# A nanobody against a Phascolarctobacterium histidine kinase

The surface this nanobody covers is built from a helix near the end of the target chain, the edge of a strand and neighboring loops. It offers exposed hydrophobic side chains, several lysines and backbone groups free to form hydrogen bonds. The target is a histidine kinase from Phascolarctobacterium, possibly just one domain of it.

Target sequence: MTEKVKETKVLDMEQKRADKIDKMQQFLTDNKIDCFDVQKIEDERHTTIFRSRMEVKGQILPMAVLMDDSVYIILQVQIAPQVIPEAKLPELAAAINNMNNNVRPFKFTVSEKGDFMLNACITAENNTFNPVLLNAIIGEALKFLEAQYSNIMEAIWKK

Starting nanobody: QVQLVESGGGLVQAGGSLRLSCAASGISVSRMSGGWYRQAPGKERELVAGIFAVNGNTYYADSVKGRFTISRDNAKNTVYLQMNSLKPEDTAVYYCAALIYDSDEAQYWGQGTQVTVSS

Folding the sequences together gives this model.
């Protein structure tokens, strides 16, 4: 029982990941979207990364959609790589918290390497992944970044 | 020790051009995200333009977009602000600033250079 139950749970997680990936790939094919590079990672959660780009105010920002064995789908947009020094974090954290409190689907973070990032987390359970919804959230991220670009830049480079 | 020194300011007639230079020492400009700020009398300092170290992406304030261009020259270790079609409203002290992600300092600043645009 214990061994069979563990094996069944592993298969369920792999099926959920495979289902999301299949739906995403079919959506891209059906809509003739060819701007994503797909990379499979050798990690514990079998992460698949769909990499693309987002153009914001004439600037190209790397974007990634991460799917794995979990119910989570992560959208990441790299606003500025390797820009934020650790000494700036205490002051910048207040601005980031304020921005994060004023949006529902997104959060700004600074990575350990000083990257300024926009993130979104989407859940998909029981074959409920909807690539149309994901595409709409990507569009909302673009629209949000376009509208907030000056505020984001002023937070990054504020006096 | 990182130091930033601005030059190239001066008096120019409206419609004219100036190029500001920010000479960096103690750091390669390829490792710094450079910014230009300006402060007019009685006004708050404002971000004018920025250029990111790693990807070279740029930002411009709406008031200068299409007229100003930020760039860098690694050989001269200098960040530039090319200012075209200058207006009296561009009159200000212009400051160079730098963000260096692995630095002990939150941000580095130059001493400023005056730009005056006459009508």
């Amino acid at each position: 029982m214990t061994e069979k139950v563990k094996e069944t749970k592993v298969l369920d997680m792999e099926q959920k990941r495979a289902d999301k990936i299949d739906k995403m790939q079919q959506f891209l094919t059906d809509n003739k979207i060819d701007c994503f590079d797909v990379q499979k990672i050798e990690d514990e959660r079998h992460t698949t990364i769909f990499r693309s780009r987002m153009e914001v105010k004439g600037q190209i920002l790397p974007m990634a959609v991460l799917m794995d064995d979990s119910v989570y789908i992560i959208l990441q947009v790299q606003i500025a790589p390797q820009v934020i020094p650790e000494a700036k974090l205490p002051e910048l954290a207040a601005a980031i918290n304020n921005m994060n409190n004023n949006v529902r689907p997104f959060k700004f973070t600074v990575s350990e390497k000083g990257d300024f990032m926009l993130n979104a987390c989407i859940t998909a359970e029981n074959n409920t992944f909807n690539p149309v919804l994901l595409n709409a959230i990507i569009g909302e991220a673009l629209k949000f970044l376009e509208a907030q670009y000056s505020n984001i830049m002023e937070a990054i480079w504020k006096k | 020790q990182v130091q930033l020194v601005e030059s190239g300011g001066g008096l120019v007639q409206a419609g004219g051009s100036l190029r500001l230079s920010c000479a960096a020492s103690g750091i390669s400009v390829s490792r710094m995200s450079g910014g230009w700020y300006r402060q007019a009398p009685g006004k708050e300092r404002e971000l004018v333009a920025g250029i990111f170290a790693v990807n070279g992406n740029t930002y411009y304030a709406d008031s200068v977009k299409g007229r100003f261009t930020i760039s860098r020259d690694n050989a001269k270790n200098t960040v530039y602000l090319q200012m075209n079609s200058l207006k009296p409203e561009d009159t200000a002290v212009y400051y160079c600033a730098a963000l260096i992600y692995d630095s002990d300092e939150a941000q580095y600043w130059g001493q400023g250079t005056q730009v005056t645009v006459s009508s």

Every structure here is predicted, and every verdict on binding is computed from those structures rather than measured. Numbering runs sequentially along each chain, without an antibody scheme. Swaps are always in the binder, and each variant is built on and compared with the best design so far.

## Phe52 to His, Tyr101 to Ala, Ala106 to Ile

Phe52 in CDR2 lies against target Ala80, Val83, Met153, Ile156 and Trp157. In CDR3, Tyr101 touches target Gln82, Val83 and Lys113, and Ala106 meets Ala87 and Lys88. What happens when all three change?

Predicted binding is greatly reduced, and the model cannot place the binder reliably. Polar histidine may suit the greasy patch poorly, though any of the swaps could be responsible.

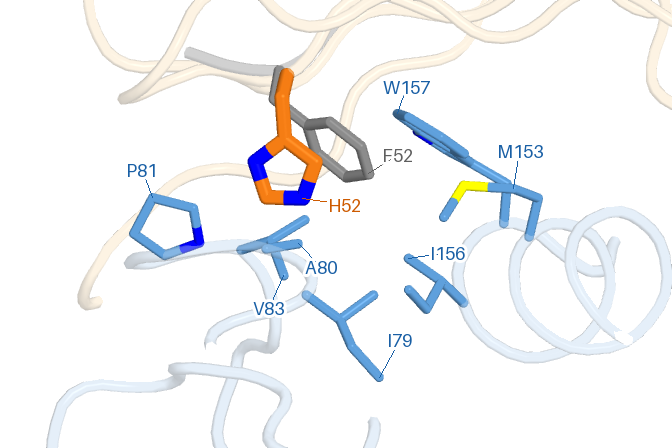
Phe52 to His, overlaid on the earlier pose near target Val83, Met153 and Trp157, with the old side chain gray, the new one orange and target residues blue. The close-ups each come from a single predicted structure, whose polar contacts are dashed; the text follows the consensus of the predictions, so the two can differ.

## Phe52 to Trp, Asn57 to Asp, Tyr59 to Phe

Beside Phe52, Asn57 touches target Gln59 and hydrogen-bonds to the Ile60 backbone, while Tyr59 rests on target Tyr149, Ser150 and Met153. How do three related side chains fare?

This variant is predicted to bind far worse. It moves to another surface, with Trp52 and Phe59 against target Phe27 and Ile33, and Asp57 near the like charge of target Asp34. The swaps together apparently spoil the original fit.

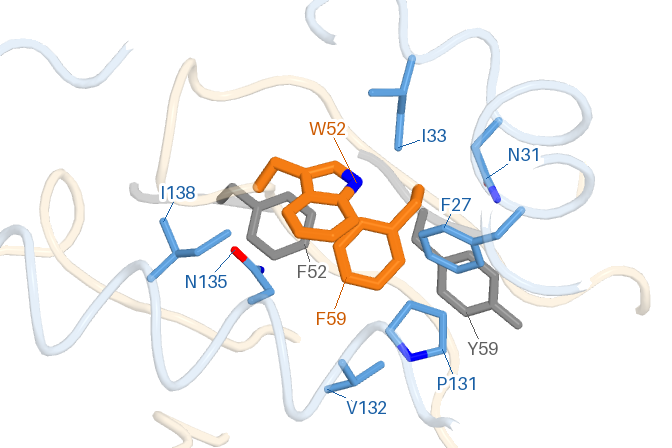
Phe52 to Trp and Tyr59 to Phe, with the old binder overlaid on the new pose, near target Phe27, Asn31 and Ile33.

## Tyr59 to Trp, Ile100 to Leu

Tyr59 lies along the target helix, and Ile100 in CDR3 only grazes target Pro85. What do a larger ring and a rebranched side chain bring?

They are expected to reduce affinity. Trp59 keeps target Tyr149 and Met153 but loses Ser150, and Leu100 stays marginal. The missing hydroxyl or added bulk at 59 may be the cost.

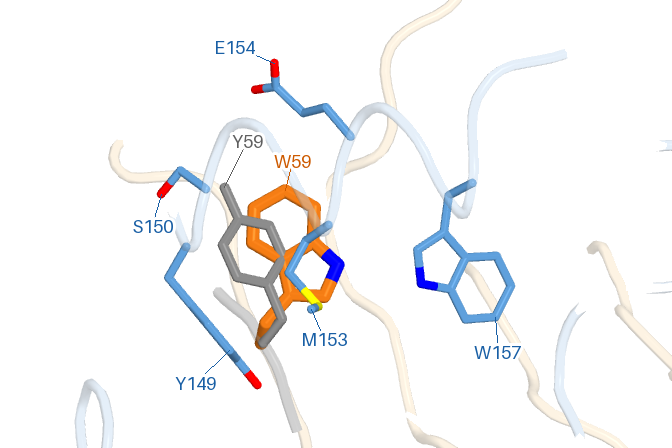
Tyr59 to Trp beside target Tyr149, Ser150 and Met153.

## Ala106 to Gly

The methyl group of Ala106 sits against target Ala87 and Lys88. Does one carbon matter?

Without it, the nanobody is less likely to bind, by the model. Gly106 only brushes those residues, although binder Leu99 gains target Pro85. Lost packing and a floppier loop are plausible causes.

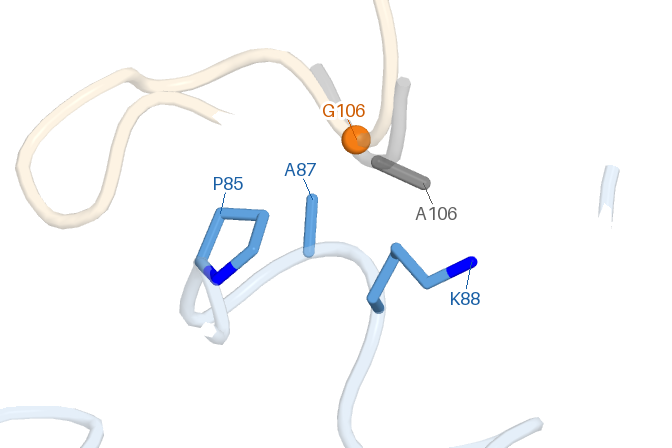
Ala106 to Gly near target Pro85, Ala87 and Lys88.

## Thr58 to Asn

Thr58 in CDR2 hydrogen-bonds to target Gln59 through its backbone. Does the side chain count?

The swap is predicted to diminish binding sharply, leaving no dependable pose. The contacts do not explain this, but threonine may help hold the local backbone in shape.

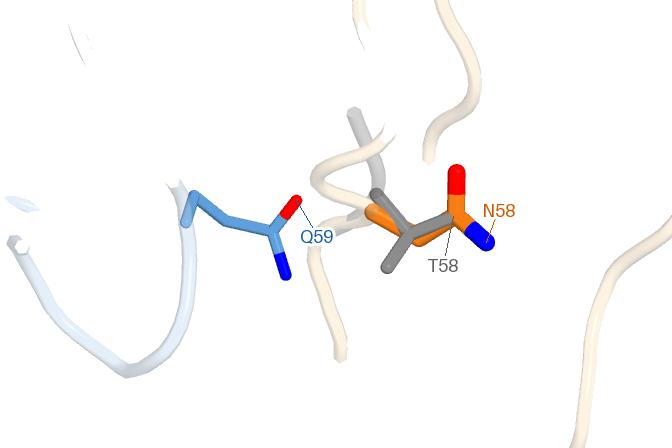
Thr58 to Asn, overlaid on the earlier pose beside target Gln59.

## Gly34 to Thr, Leu99 to Phe, Asp104 to Tyr

Gly34 in CDR1 grazes target Trp157, and Asp104 in CDR3 grazes Ala87. Leu99 nestles among target Val83, Lys88, Ile156 and Trp157. What does added bulk do?

It is expected to reduce affinity greatly, and no convincing complex forms. Phe99 may crowd a snug site, but its effect cannot be separated from the others.

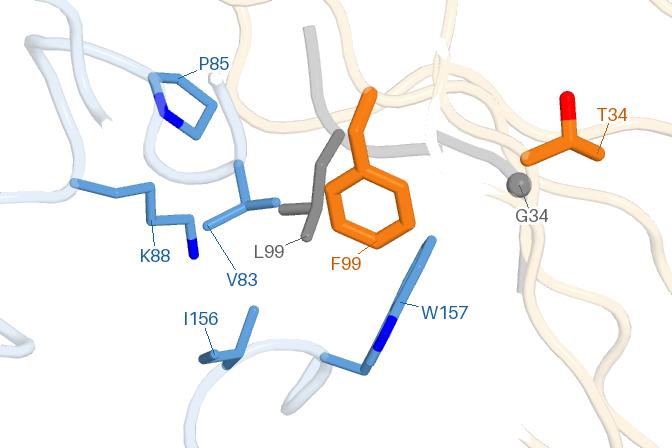
Leu99 to Phe and Gly34 to Thr near target Val83, Ile156 and Trp157.

## Tyr59 to Ser

Tyr59 covers target Tyr149, Ser150 and Met153. Can serine, with a hydroxyl but no ring, stand in?

Predicted binding falls steeply, and the binder's placement becomes uncertain. Serine is probably too short to cover the helix as the ring does.

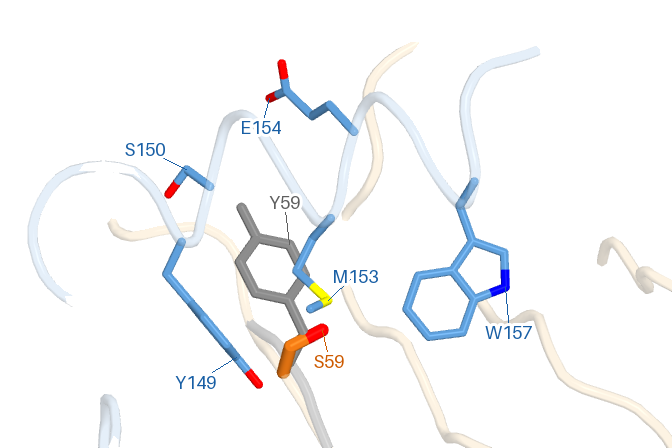
Tyr59 to Ser, overlaid on the earlier pose near target Tyr149, Ser150 and Met153.

## Ser33 to Asn

Ser33 in CDR1 touches target Trp157. What does a longer polar side chain change?

It is expected to enhance affinity, and this becomes the best design so far. Asn33 keeps target Trp157, adds Val83 and hydrogen-bonds to the Gln82 backbone. The amide likely reaches a partner that serine cannot.

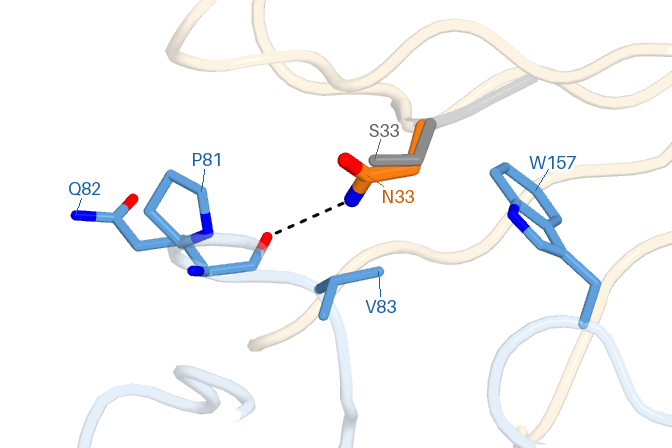
Ser33 to Asn among target Gln82, Val83 and Trp157.

## Thr58 to Ile, Tyr59 to Ile, Ile100 to Leu

Thr58 bonds to target Gln59, Tyr59 now also hydrogen-bonds to target Ser150, and Ile100 skims Pro85. How do purely aliphatic replacements do?

The variant is far less likely to bind, by the model, which settles on no clear pose. Positions 58 and 59 have each proved sensitive alone, so either could account for it.

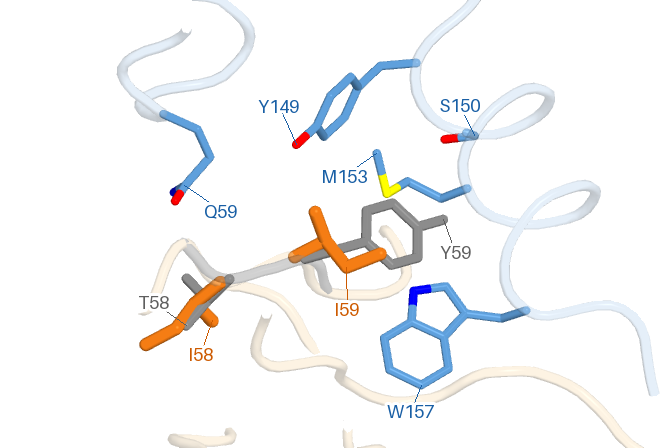
Tyr59 to Ile and Thr58 to Ile, overlaid on the earlier pose near target Gln59, Ser150 and Met153.

## Gly34 to Phe, Tyr101 to Phe, Ala106 to Pro

Gly34 lies at the fringe of target Trp157, Tyr101 meets Gln82, Lys113 and Gly114, and Ala106 touches Ala87 and Lys88. What follows from these nonpolar swaps?

Predicted binding is much reduced, with no trustworthy pose. Proline could distort CDR3, or Phe34 could fit badly; the contacts cannot say.

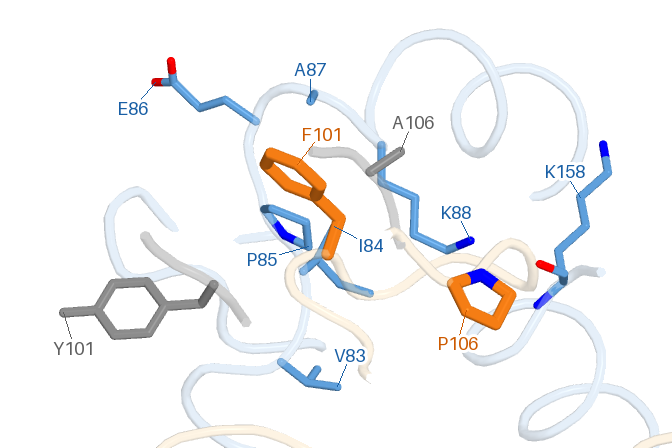
Tyr101 to Phe and Ala106 to Pro, overlaid on the earlier pose near target Val83, Ala87 and Lys88.

## Asp104 to Ser, Gln107 to Phe

Asp104 has little contact with target Ala87, while Gln107 in CDR3 hydrogen-bonds to target Lys88. What comes of giving up a charge and that bond?

The pair is predicted to boost binding, and both swaps join Asn33 in the best design so far. Phe107 spreads over target Lys88, Trp157, Lys158 and Lys159, while Ser104 remains peripheral. Binder Leu99 trades target Ile156 for Pro85. Lysines have long hydrocarbon stems that probably suit the ring, though neither swap is tested alone.

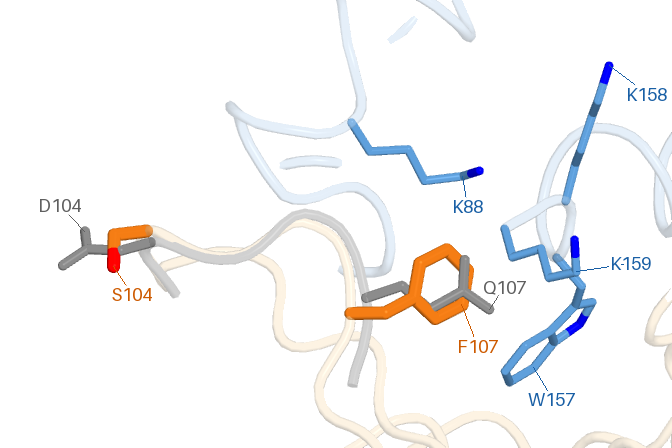
Gln107 to Phe and Asp104 to Ser near target Lys88, Trp157, Lys158 and Lys159.

## Gly34 to Phe, Phe52 to Leu, Ser104 to Trp

Gly34 and Ser104 hardly reach target Trp157 and Ala87, respectively, whereas Phe52 fills the hydrophobic patch. What if the aromatic rings are redistributed?

The result is predicted to bind much worse and has no reliable pose. Leucine may underfill the patch, and either new ring could add trouble.

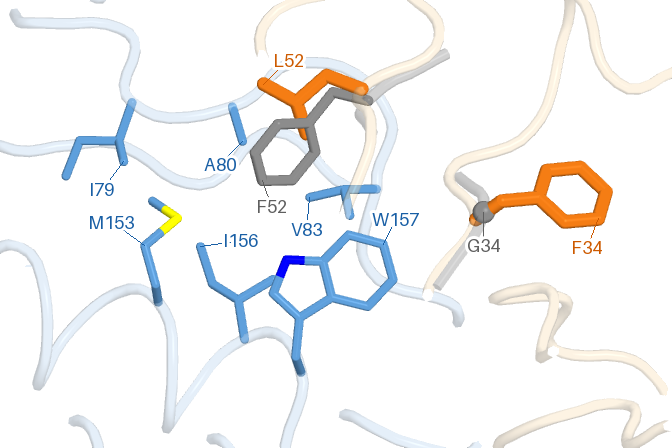
Phe52 to Leu and Gly34 to Phe, overlaid on the earlier pose near target Val83, Met153 and Trp157.

## Phe52 to Trp, Asn55 to Ser, Tyr59 to Phe

Phe52 and Tyr59 share target Met153, and Asn55 in CDR2 touches target Pro81. How does this combination fare with Asn57 left in place?

A large drop in affinity is expected, and the model finds no firm placement. Trp52 and Phe59 have now lost together twice, which casts suspicion on them without singling out either.

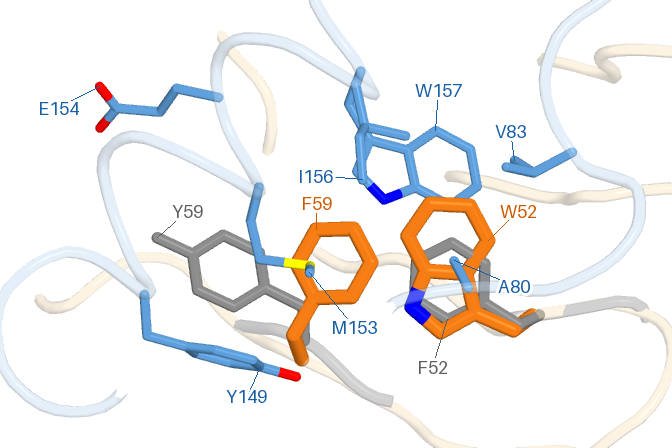
Phe52 to Trp and Tyr59 to Phe, overlaid on the earlier pose near target Val83, Tyr149 and Met153.

## Phe52 to Leu, Leu99 to Tyr, Tyr101 to Phe

Phe52, Leu99 and Tyr101 all meet target Val83, and the first two also touch Trp157. Can this cluster be repacked?

By the model, binding becomes far less likely, and the pose is unresolved. Shape may matter here as much as hydrophobicity.

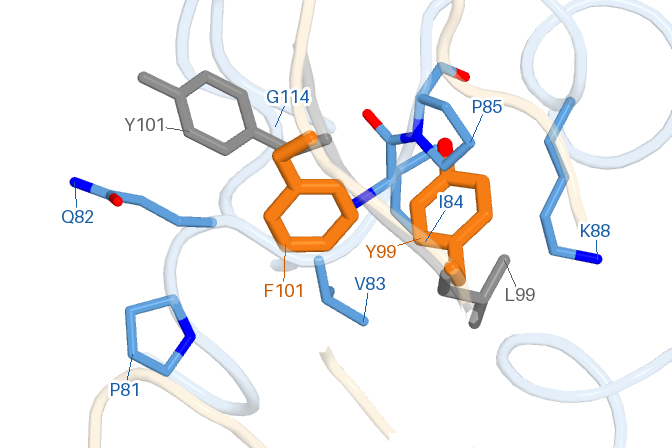
Tyr101 to Phe and Leu99 to Tyr, overlaid on the earlier pose near target Gln82, Val83 and Pro85.

## Thr58 to Asn, Tyr59 to Phe

Thr58 bonds to target Gln59, and Tyr59 covers Tyr149, Ser150 and Met153. What happens when these neighbors change together?

Predicted binding is strongly reduced. Asn58 makes no lasting contact, Phe59 keeps only target Met153, and binder Arg45 and Leu99 lose target Lys159 and Val83, respectively. Asn58 is damaging alone, so the hydroxyl's share is unclear.

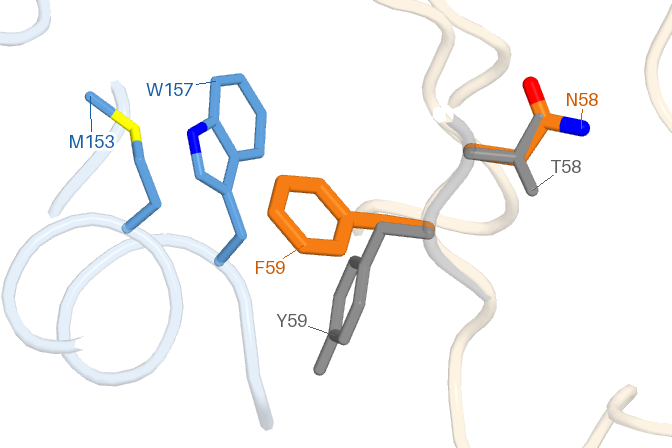
Tyr59 to Phe and Thr58 to Asn, with the old binder overlaid on the new pose, near target Met153 and Trp157.

## Tyr101 to Arg, Phe107 to Ile

Tyr101 touches target Gln82, Val83 and Lys113, and Phe107 lies over Trp157 and three lysines. What does replacing both rings do?

It is predicted to diminish binding greatly. Arg101 gains a salt bridge to target Glu86 and hydrogen bonds to the Glu112 and Lys113 backbones, but Ile107 merely grazes Trp157. The lost packing plausibly outweighs the new polar bonds.

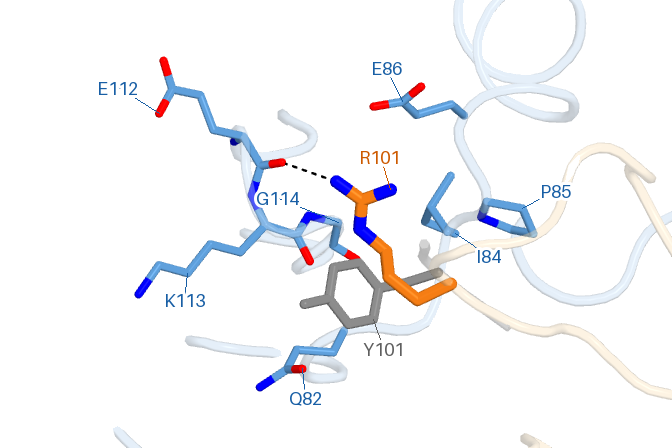
Tyr101 to Arg near target Glu86, Glu112 and Lys113.

## Gly34 to Arg, Tyr101 to Pro, Asp102 to Arg

Gly34 skims target Trp157, Tyr101 meets Gln82, Val83 and Lys113, and Asp102 in CDR3 has no stable partner. How do two arginines and a proline fare?

This variant is predicted to bind better, and all three swaps are kept. Pro101 retains target Gln82 and Val83. Arg102 pairs backbones with target Ile84, hydrogen-bonds to the Glu112 backbone and lies against Glu112 and Lys113. Binder Ser103 now pairs backbones with target Glu86, and Tyr59 hydrogen-bonds to target Glu154, while a few packing contacts disappear.

Proline may set the loop for this pairing, and arginine may suit the nearby glutamates better than aspartate. Arg34 scarcely touches the target, and no swap can take sole credit.

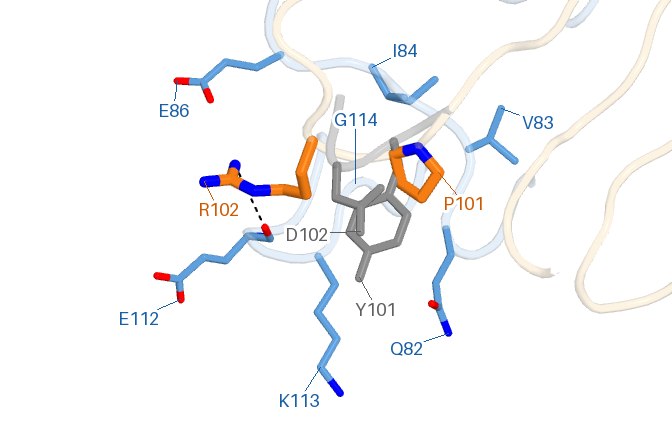
Tyr101 to Pro and Asp102 to Arg near target Val83, Ile84, Glu86 and Glu112.

## The resulting design

The best design overall carries Asn33, Arg34, Pro101, Arg102, Ser104 and Phe107. It is predicted to bind far better than the start, with a confidently modelled interface.

Final nanobody: QVQLVESGGGLVQAGGSLRLSCAASGISVSRMNRGWYRQAPGKERELVAGIFAVNGNTYYADSVKGRFTISRDNAKNTVYLQMNSLKPEDTAVYYCAALIPRSSEAFYWGQGTQVTVSS

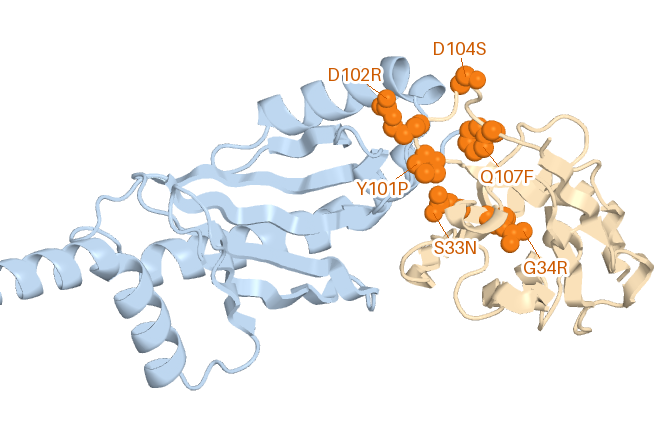
The final complex, with the target pale blue, the binder pale orange and the changed side chains as orange spheres.

## What this target wants

The predictions favor hydrophobic cover around target Val83, Met153 and Trp157, supplied by binder Phe52 and Leu99, with Tyr59 along the helix. Framework residues Tyr37, Arg45, Leu47 and Trp109 hold the target's chain end. Against the target's lysines, the predictions favor an aromatic ring at 107 and the methyl of Ala106.

They also favor hydrogen bonds to exposed target backbone: Asn33 to Gln82, Asn57 to Ile60, and Arg102 and Ser103 to the stretch from Ile84 to Ala87, with Pro101 alongside.

The clearest swaps to avoid are Thr58 to Asn, Tyr59 to Ser and Ala106 to Gly, each of which reduces predicted binding alone. Every variant that replaces Phe52 or enlarges Leu99 also loses, though always alongside other swaps. New polar bonds appear most useful when the existing packing is largely preserved.